How does a helical protein get a grip on a surface made largely of loops? This site on L-fuculose-phosphate aldolase from Streptosporangiales mixes nonpolar proline rings with charged arginines and exposed backbone, and any polar group that a binder covers has to give up contact with water.

The target sequence: MSQTPRSPAPLPLGDSDVAAARDALLGAVTDLFASDVMSKSGHGNASVRVPGTPDRLLLTSRGLLRGIGPEEFAVVTLDGDLVAGWLAPENEEIVRMHTEVYRARPGTGSVVHTHSPFVTAYAVAGRELPARYESLLRAGQTEDVPVAPYGPRGSGRAVTQIVDTFTANPRSGAVLLANHGLLATGTDAAGAARLVVALEETAQVTLGATALGGALPLELEGGGR

The starting design, an 82-residue minibinder: SGSSEEEEKKALEHLKELEKLEEEIEKAIEEGEMSEEEIEAFLLELNIIAAAAGTGSPEVVALIMKLVTMLMKQAAKRAARQ

Modelled complex:
Amino acid sequence: MSQTPRSPAPLPLGDSDVAAARDALLGAVTDLFASDVMSKSGHGNASVRVPGTPDRLLLTSRGLLRGIGPEEFAVVTLDGDLVAGWLAPENEEIVRMHTEVYRARPGTGSVVHTHSPFVTAYAVAGRELPARYESLLRAGQTEDVPVAPYGPRGSGRAVTQIVDTFTANPRSGAVLLANHGLLATGTDAAGAARLVVALEETAQVTLGATALGGALPLELEGGGR
Amino acid sequence: SGSSEEEEKKALEHLKELEKLEEEIEKAIEEGEMSEEEIEAFLLELNIIAAAAGTGSPEVVALIMKLVTMLMKQAAKRAARQ
């Protein structure tokens, strides 16, 4: 009979840790739009660990990130429980996409999901994004970006595919979501946003390089891959 | 269920790995402010251990989260100084 509650408590912006998390996410979203890497719709979602309480995440409240306001966030536990703030129905569906990444990769400080057009072309094609562009390698993505198989939005299968792909590729900062978009991680929100920017630029450059005959190989010093 | 003796042995191996990592992190903290590269390296190592260990041992999970907390505190200290 009772449904998911509307909100257990207001977003506690008087808490300096929550305020810092909110400022970090707002800054990252601002940077993403300033870098022109978002889809035309401006949709996506992003989360960070709350400093001081790393089993809590701050997650964006609604799917439209363009113009997101300073109170449009939710605090959730790693088990997916809403603690404070609010989630729109479309973001209630994707809580586990975020929480399960942090659970599988506890060193994660931020998760950002976008439909960045050039990277998403690789996701729709089902093709890994080659890590051949020096700027991407120096940004810390030294492996080709793997593709998580398709799962319906909000489904357990979608979450399982994402987690399995990250688990099989522990050094990748990101996965492509087949037929969907990008999921990128970082130590903090700024780092995750920088990776989205680097990946989108790399995808655009790589499509151009493919048209010119393909990318030259590049390996990092030390022989590792 | 299953092979609980094998699971216990793996959990103990992971606990030993994590306790060694804890000592390295504590030593790095005592030596002064950790660099961004050191924090990222420790966090990556935690991800690798977590992938190998899974979620089958509460003791392993608890220790991983303790170490994440320690490293996130160091990251916050760096952010505040910049």

Each step mutates the best binder so far, called the template, and compares the variant with it. All structures and outcomes here are computed predictions, and none is a laboratory measurement.

Step 1. Compare the Asn47Leu variant with the template: which is predicted to bind more tightly?

Prediction: The template, by far. Asn47, on the binder's second helix, rests against target Arg105 and hydrogen bonds to the backbone of Gly107. Leucine is similar in size, but its side chain cannot make that bond, which may be why the variant has no reliable placement on the target.

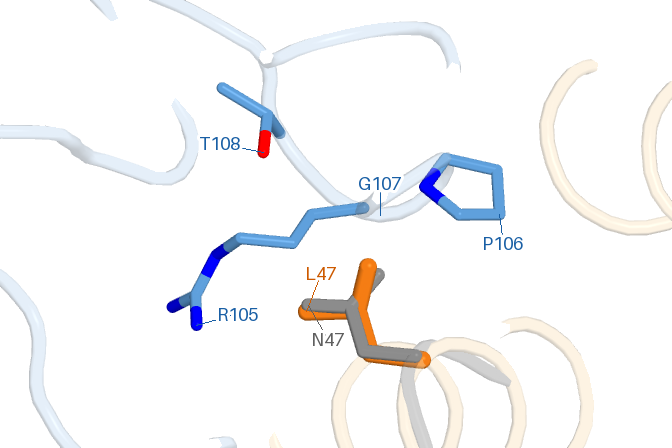
Asn47Leu overlaid on the template's pose, with the old side chain in gray, the new one in orange and target residues Arg105 to Thr108 in blue. The close-ups each come from a single predicted structure, whose polar contacts are dashed; the text follows the consensus of the predictions, so the two can differ.

Step 2. True or false: relative to the template, Ile64Lys is predicted to favor binding.

Prediction: False; it strongly disfavors binding. Ile64, on the binder's third helix, lies against target Pro106, while the lysine variant cannot be confidently placed. A proline ring probably offers little to compensate for burying a charge.

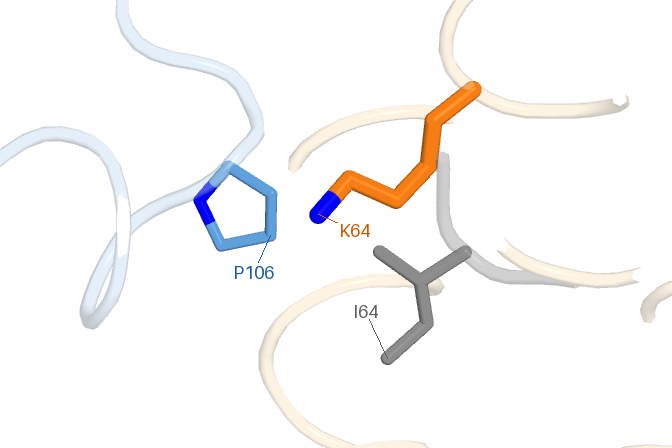
Ile64Lys overlaid on the template's pose, beside target Pro106.

Step 3. Is Asn47Glu expected to increase affinity?

Prediction: No; a large decrease is expected. No convincing binding arrangement replaces asparagine's contacts with target Arg105 and Gly107. Polarity alone seems insufficient: glutamate is longer, carries a charge and lacks the amide's hydrogen bond donor.

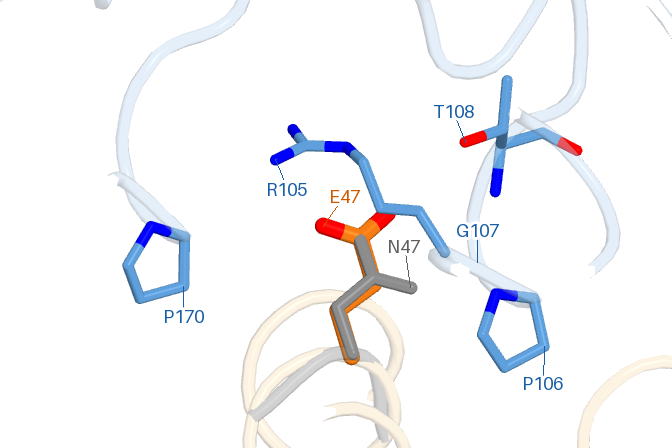
Asn47Glu overlaid on the template's pose, with target Arg105, Gly107 and Pro170.

Step 4. Which is predicted to bind more tightly, Ala50Phe+Val68Trp+Thr69Met or the template?

Prediction: The template, by a wide margin. Its Ala50 and Val68 touch target Pro106, and its Thr69 touches Pro54. With all three enlarged, the binder's position becomes uncertain. Crowding is plausible, though no single mutation can be blamed.

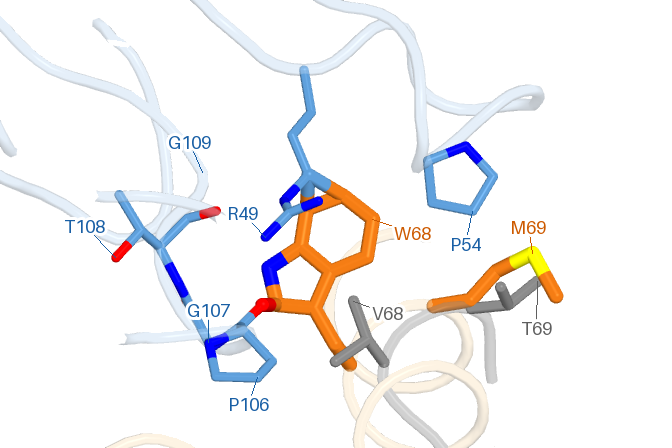
Val68Trp+Thr69Met, with target Arg49, Pro54 and Pro106.

Step 5. True or false: Glu40Met is expected to favor binding.

Prediction: False; the variant fares far worse. Glu40, on the binder's second helix, only grazes target Thr187, yet methionine leaves no dependable model of the complex. Such a faint contact does not explain so large a loss.

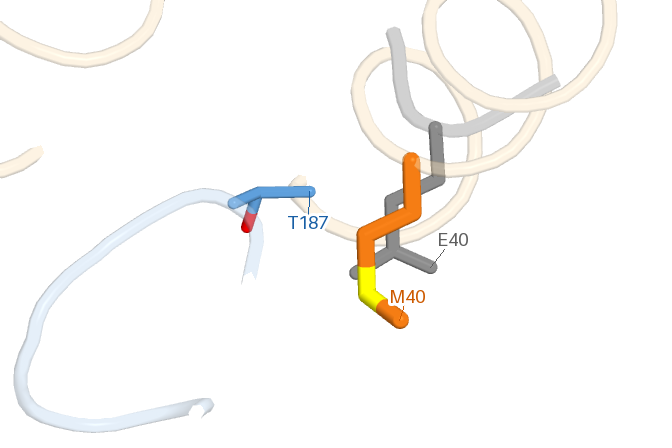
Glu40Met beside target Thr187.

Step 6. Is Met72Phe expected to increase affinity?

Prediction: Yes, an increase is expected. Met72, on the binder's third helix, leans on target Arg49. Phenylalanine keeps that contact and adds Gly107, Thr108 and Gly109, while binder Leu46 gains a contact with target Pro106. Glycines leave their backbone accessible, which likely suits a broad, flat ring. This variant becomes the template.

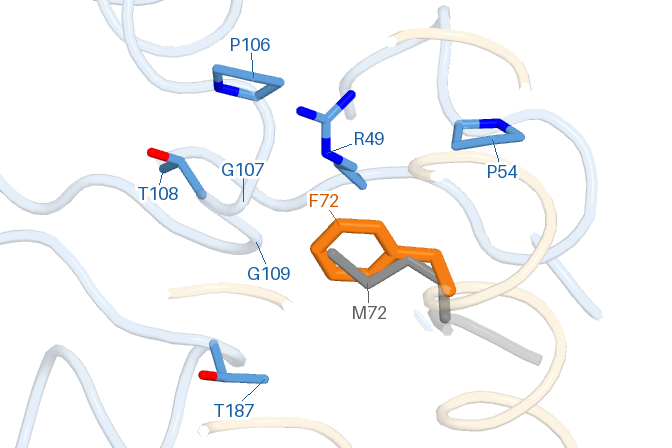
Met72Phe, with target Arg49, Gly107, Thr108 and Gly109.

Step 7. Compare Asn47Tyr with the new template: which has the tighter predicted binding?

Prediction: The template does, by far. Its Asn47 nestles against target Arg105 and Gly107 and still makes the backbone hydrogen bond. The tyrosine variant finds no credible fit. Together with leucine and glutamate, this suggests that the position needs both asparagine's compact shape and its amide.

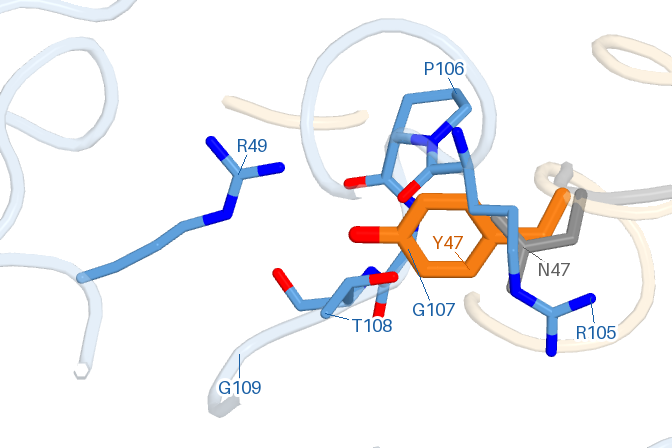
Asn47Tyr overlaid on the template's pose, with target Arg49 and Arg105 to Gly109.

Step 8. True or false: Val68Met is predicted to favor binding.

Prediction: False; it disfavors binding. Binder Val68 touches target Pro54 and Pro106. Methionine keeps both and reaches Arg49 too, so lost contacts are not the explanation. A short, branched side chain may simply cost less to hold still than a long, flexible one.

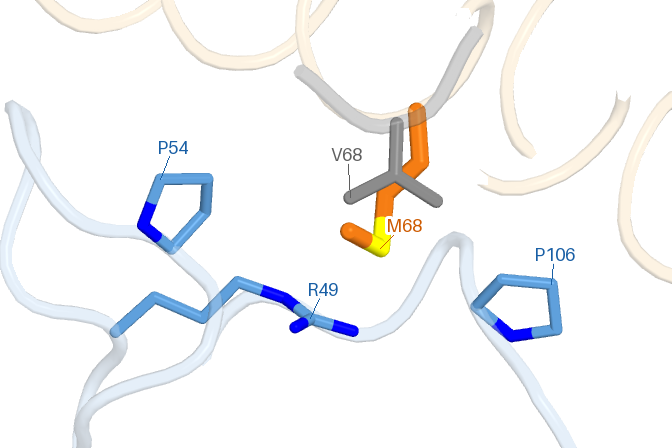
Val68Met, with target Arg49, Pro54 and Pro106.

Step 9. Is Phe72Leu expected to raise affinity?

Prediction: No; a steep drop is expected. Leucine retains target Arg49 but loses Gly107, Thr108 and Gly109, and binder Leu46 lets go of target Pro106. This undoes the contacts gained in step 6, suggesting that hydrophobicity cannot substitute for the ring's shape.

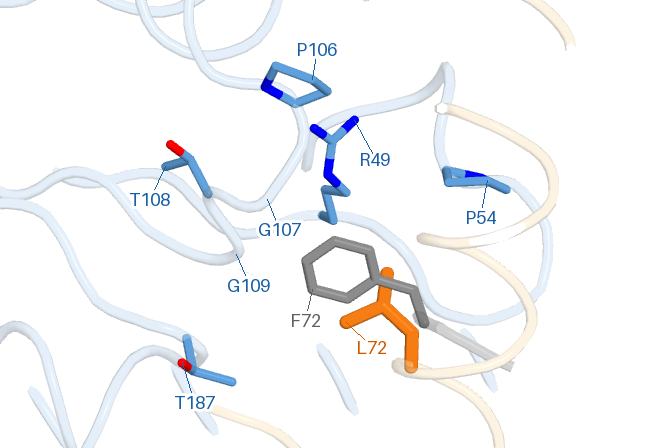
Phe72Leu, with target Arg49 and Pro106 to Gly109.

Step 10. Which is predicted to hold the target more tightly, Glu36Asp+Glu40Thr+Ala51Ile or the template?

Prediction: The template, by a long way. On its second helix, Glu36 sits near the like-charged target Asp188, Glu40 now rests on Thr187, and Ala51 brushes Thr167 and Pro170. The variant cannot be positioned reliably. Shorter side chains might lose reach, or isoleucine might crowd the target, but the effects cannot be separated.

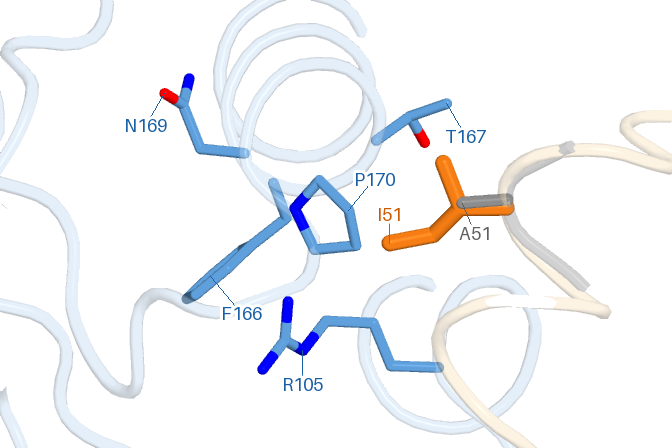
Ala51Ile overlaid on the template's pose, with target Thr167 and Pro170.

Step 11. True or false: relative to the template, Glu40Ser is expected to favor binding.

Prediction: False; it disfavors binding. Serine trades glutamate's packing against target Thr187 for a hydrogen bond to it, and binder Leu46 loses target Pro106. Since methionine also fared poorly here, glutamate's combination of length and charge may be what matters.

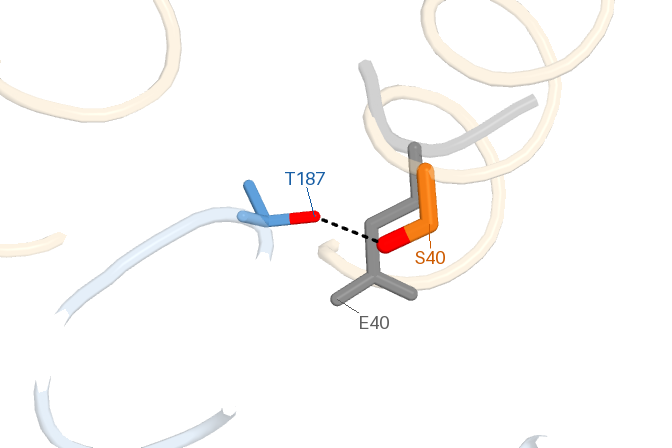
Glu40Ser beside target Thr187.

Step 12. Is Phe72His expected to increase affinity?

Prediction: No; a decrease is expected. Histidine stays against target Arg49 and hydrogen bonds to the Gly107 backbone, but gives up the packing along Gly107 to Gly109. Elsewhere on the binder, Glu40 gains a salt bridge to target Arg225, Met65 meets target Pro54, and Leu46 loses target Pro106. The gains apparently do not make up for the larger nonpolar ring.

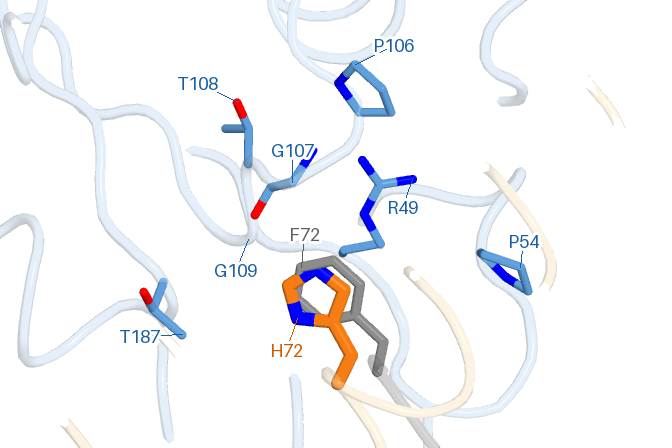
Phe72His, with target Arg49 and Gly107 to Gly109.

Step 13. Compare Glu31Ala+Thr55Ser+Lys73Ala with the template: which is predicted to bind more tightly?

Prediction: The variant, which becomes the template. The mutations lie in the binder's first helix, a loop and the third helix, respectively. None of these positions touches the target consistently before or after, so contacts do not explain the gain, and no single mutation can take the credit.

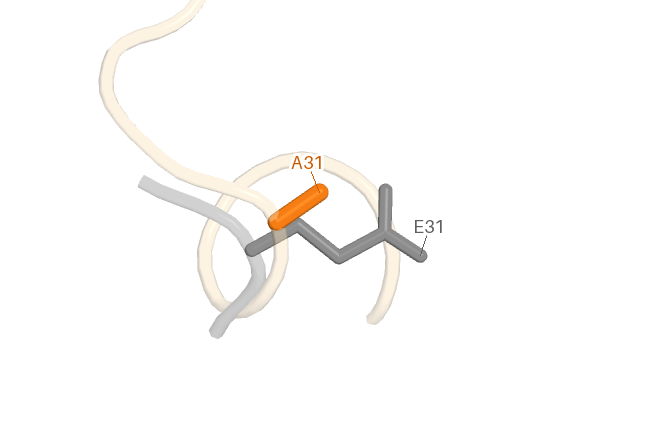
Glu31Ala, with no target residue close enough to be drawn.

Step 14. True or false: Met65Asp is predicted to favor binding.

Prediction: True. Met65, on the binder's third helix, just brushes target Asp55, and aspartate makes no lasting contact. Elsewhere, binder Glu36 gains a salt bridge with target Arg194, so the benefit may be indirect. The mutation joins the template.

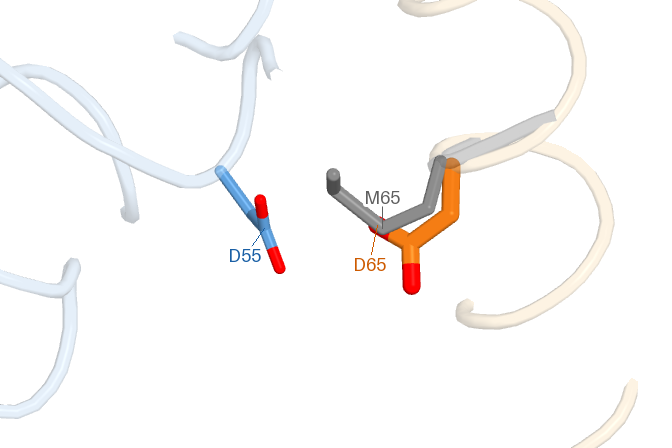
Met65Asp, with target Asp55.

Step 15. Is Leu43Tyr+Asp65Met+Phe72Gln expected to increase affinity?

Prediction: No; a large decrease is expected. The binder shifts on the target. Its position 43, on the second helix, exchanges target Gly107 and Thr187 for Asp188. Gln72 meets target Pro51 in place of Arg49 and Gly107 to Gly109, and the restored Met65 only skims target Pro106 and Gly107. Binder Glu40, Asn47 and Ile48 lose their packing against target Thr187, Gly107 and Arg171, respectively. Earlier steps suggest that removing Phe72 and Asp65 both contribute, while the role of Leu43Tyr is unresolved.

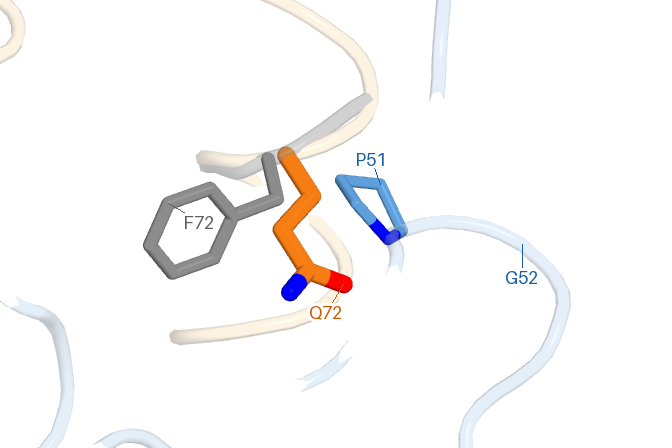
Phe72Gln, with the old binder overlaid on the new pose beside target Pro51 and Gly52.

The best design is the template from step 14, carrying Glu31Ala+Thr55Ser+Met65Asp+Met72Phe+Lys73Ala. It is predicted to bind far better than the starting design, and its interface is modelled with confidence.

Its sequence: SGSSEEEEKKALEHLKELEKLEEEIEKAIEAGEMSEEEIEAFLLELNIIAAAAGSGSPEVVALIDKLVTMLFAQAAKRAARQ

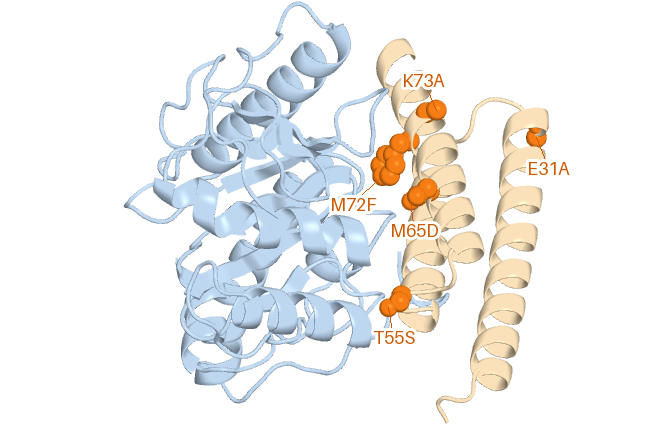
The final complex, with the target in pale blue, the binder in pale orange and the side chains that differ from the start as orange spheres.

The predictions favor a binder whose second and third helices close around the target stretch from Arg105 to Gly109. Two binder positions stand out: a compact amide, Asn47, that hydrogen bonds to the Gly107 backbone, and a flat nonpolar ring, Phe72, that spans Arg49 and Gly107 to Gly109.

Around them, the models favor small to medium nonpolar side chains. Binder Leu46, Ala50, Ile64 and Val68 surround target Pro106, Leu43 covers target Gly107 and Thr187, and Ile48 and Ala51 meet the patch around target Pro170. Binder Glu36 and Glu40 add salt bridges to target Arg194 and Arg225, respectively.

The predictions argue against replacing Asn47, Phe72 or Glu40, putting lysine at position 64, lengthening Val68, or enlarging several proline-facing side chains at once. They also disfavor trading established packing for a new hydrogen bond, while leaving room for gains at positions that hardly touch the target.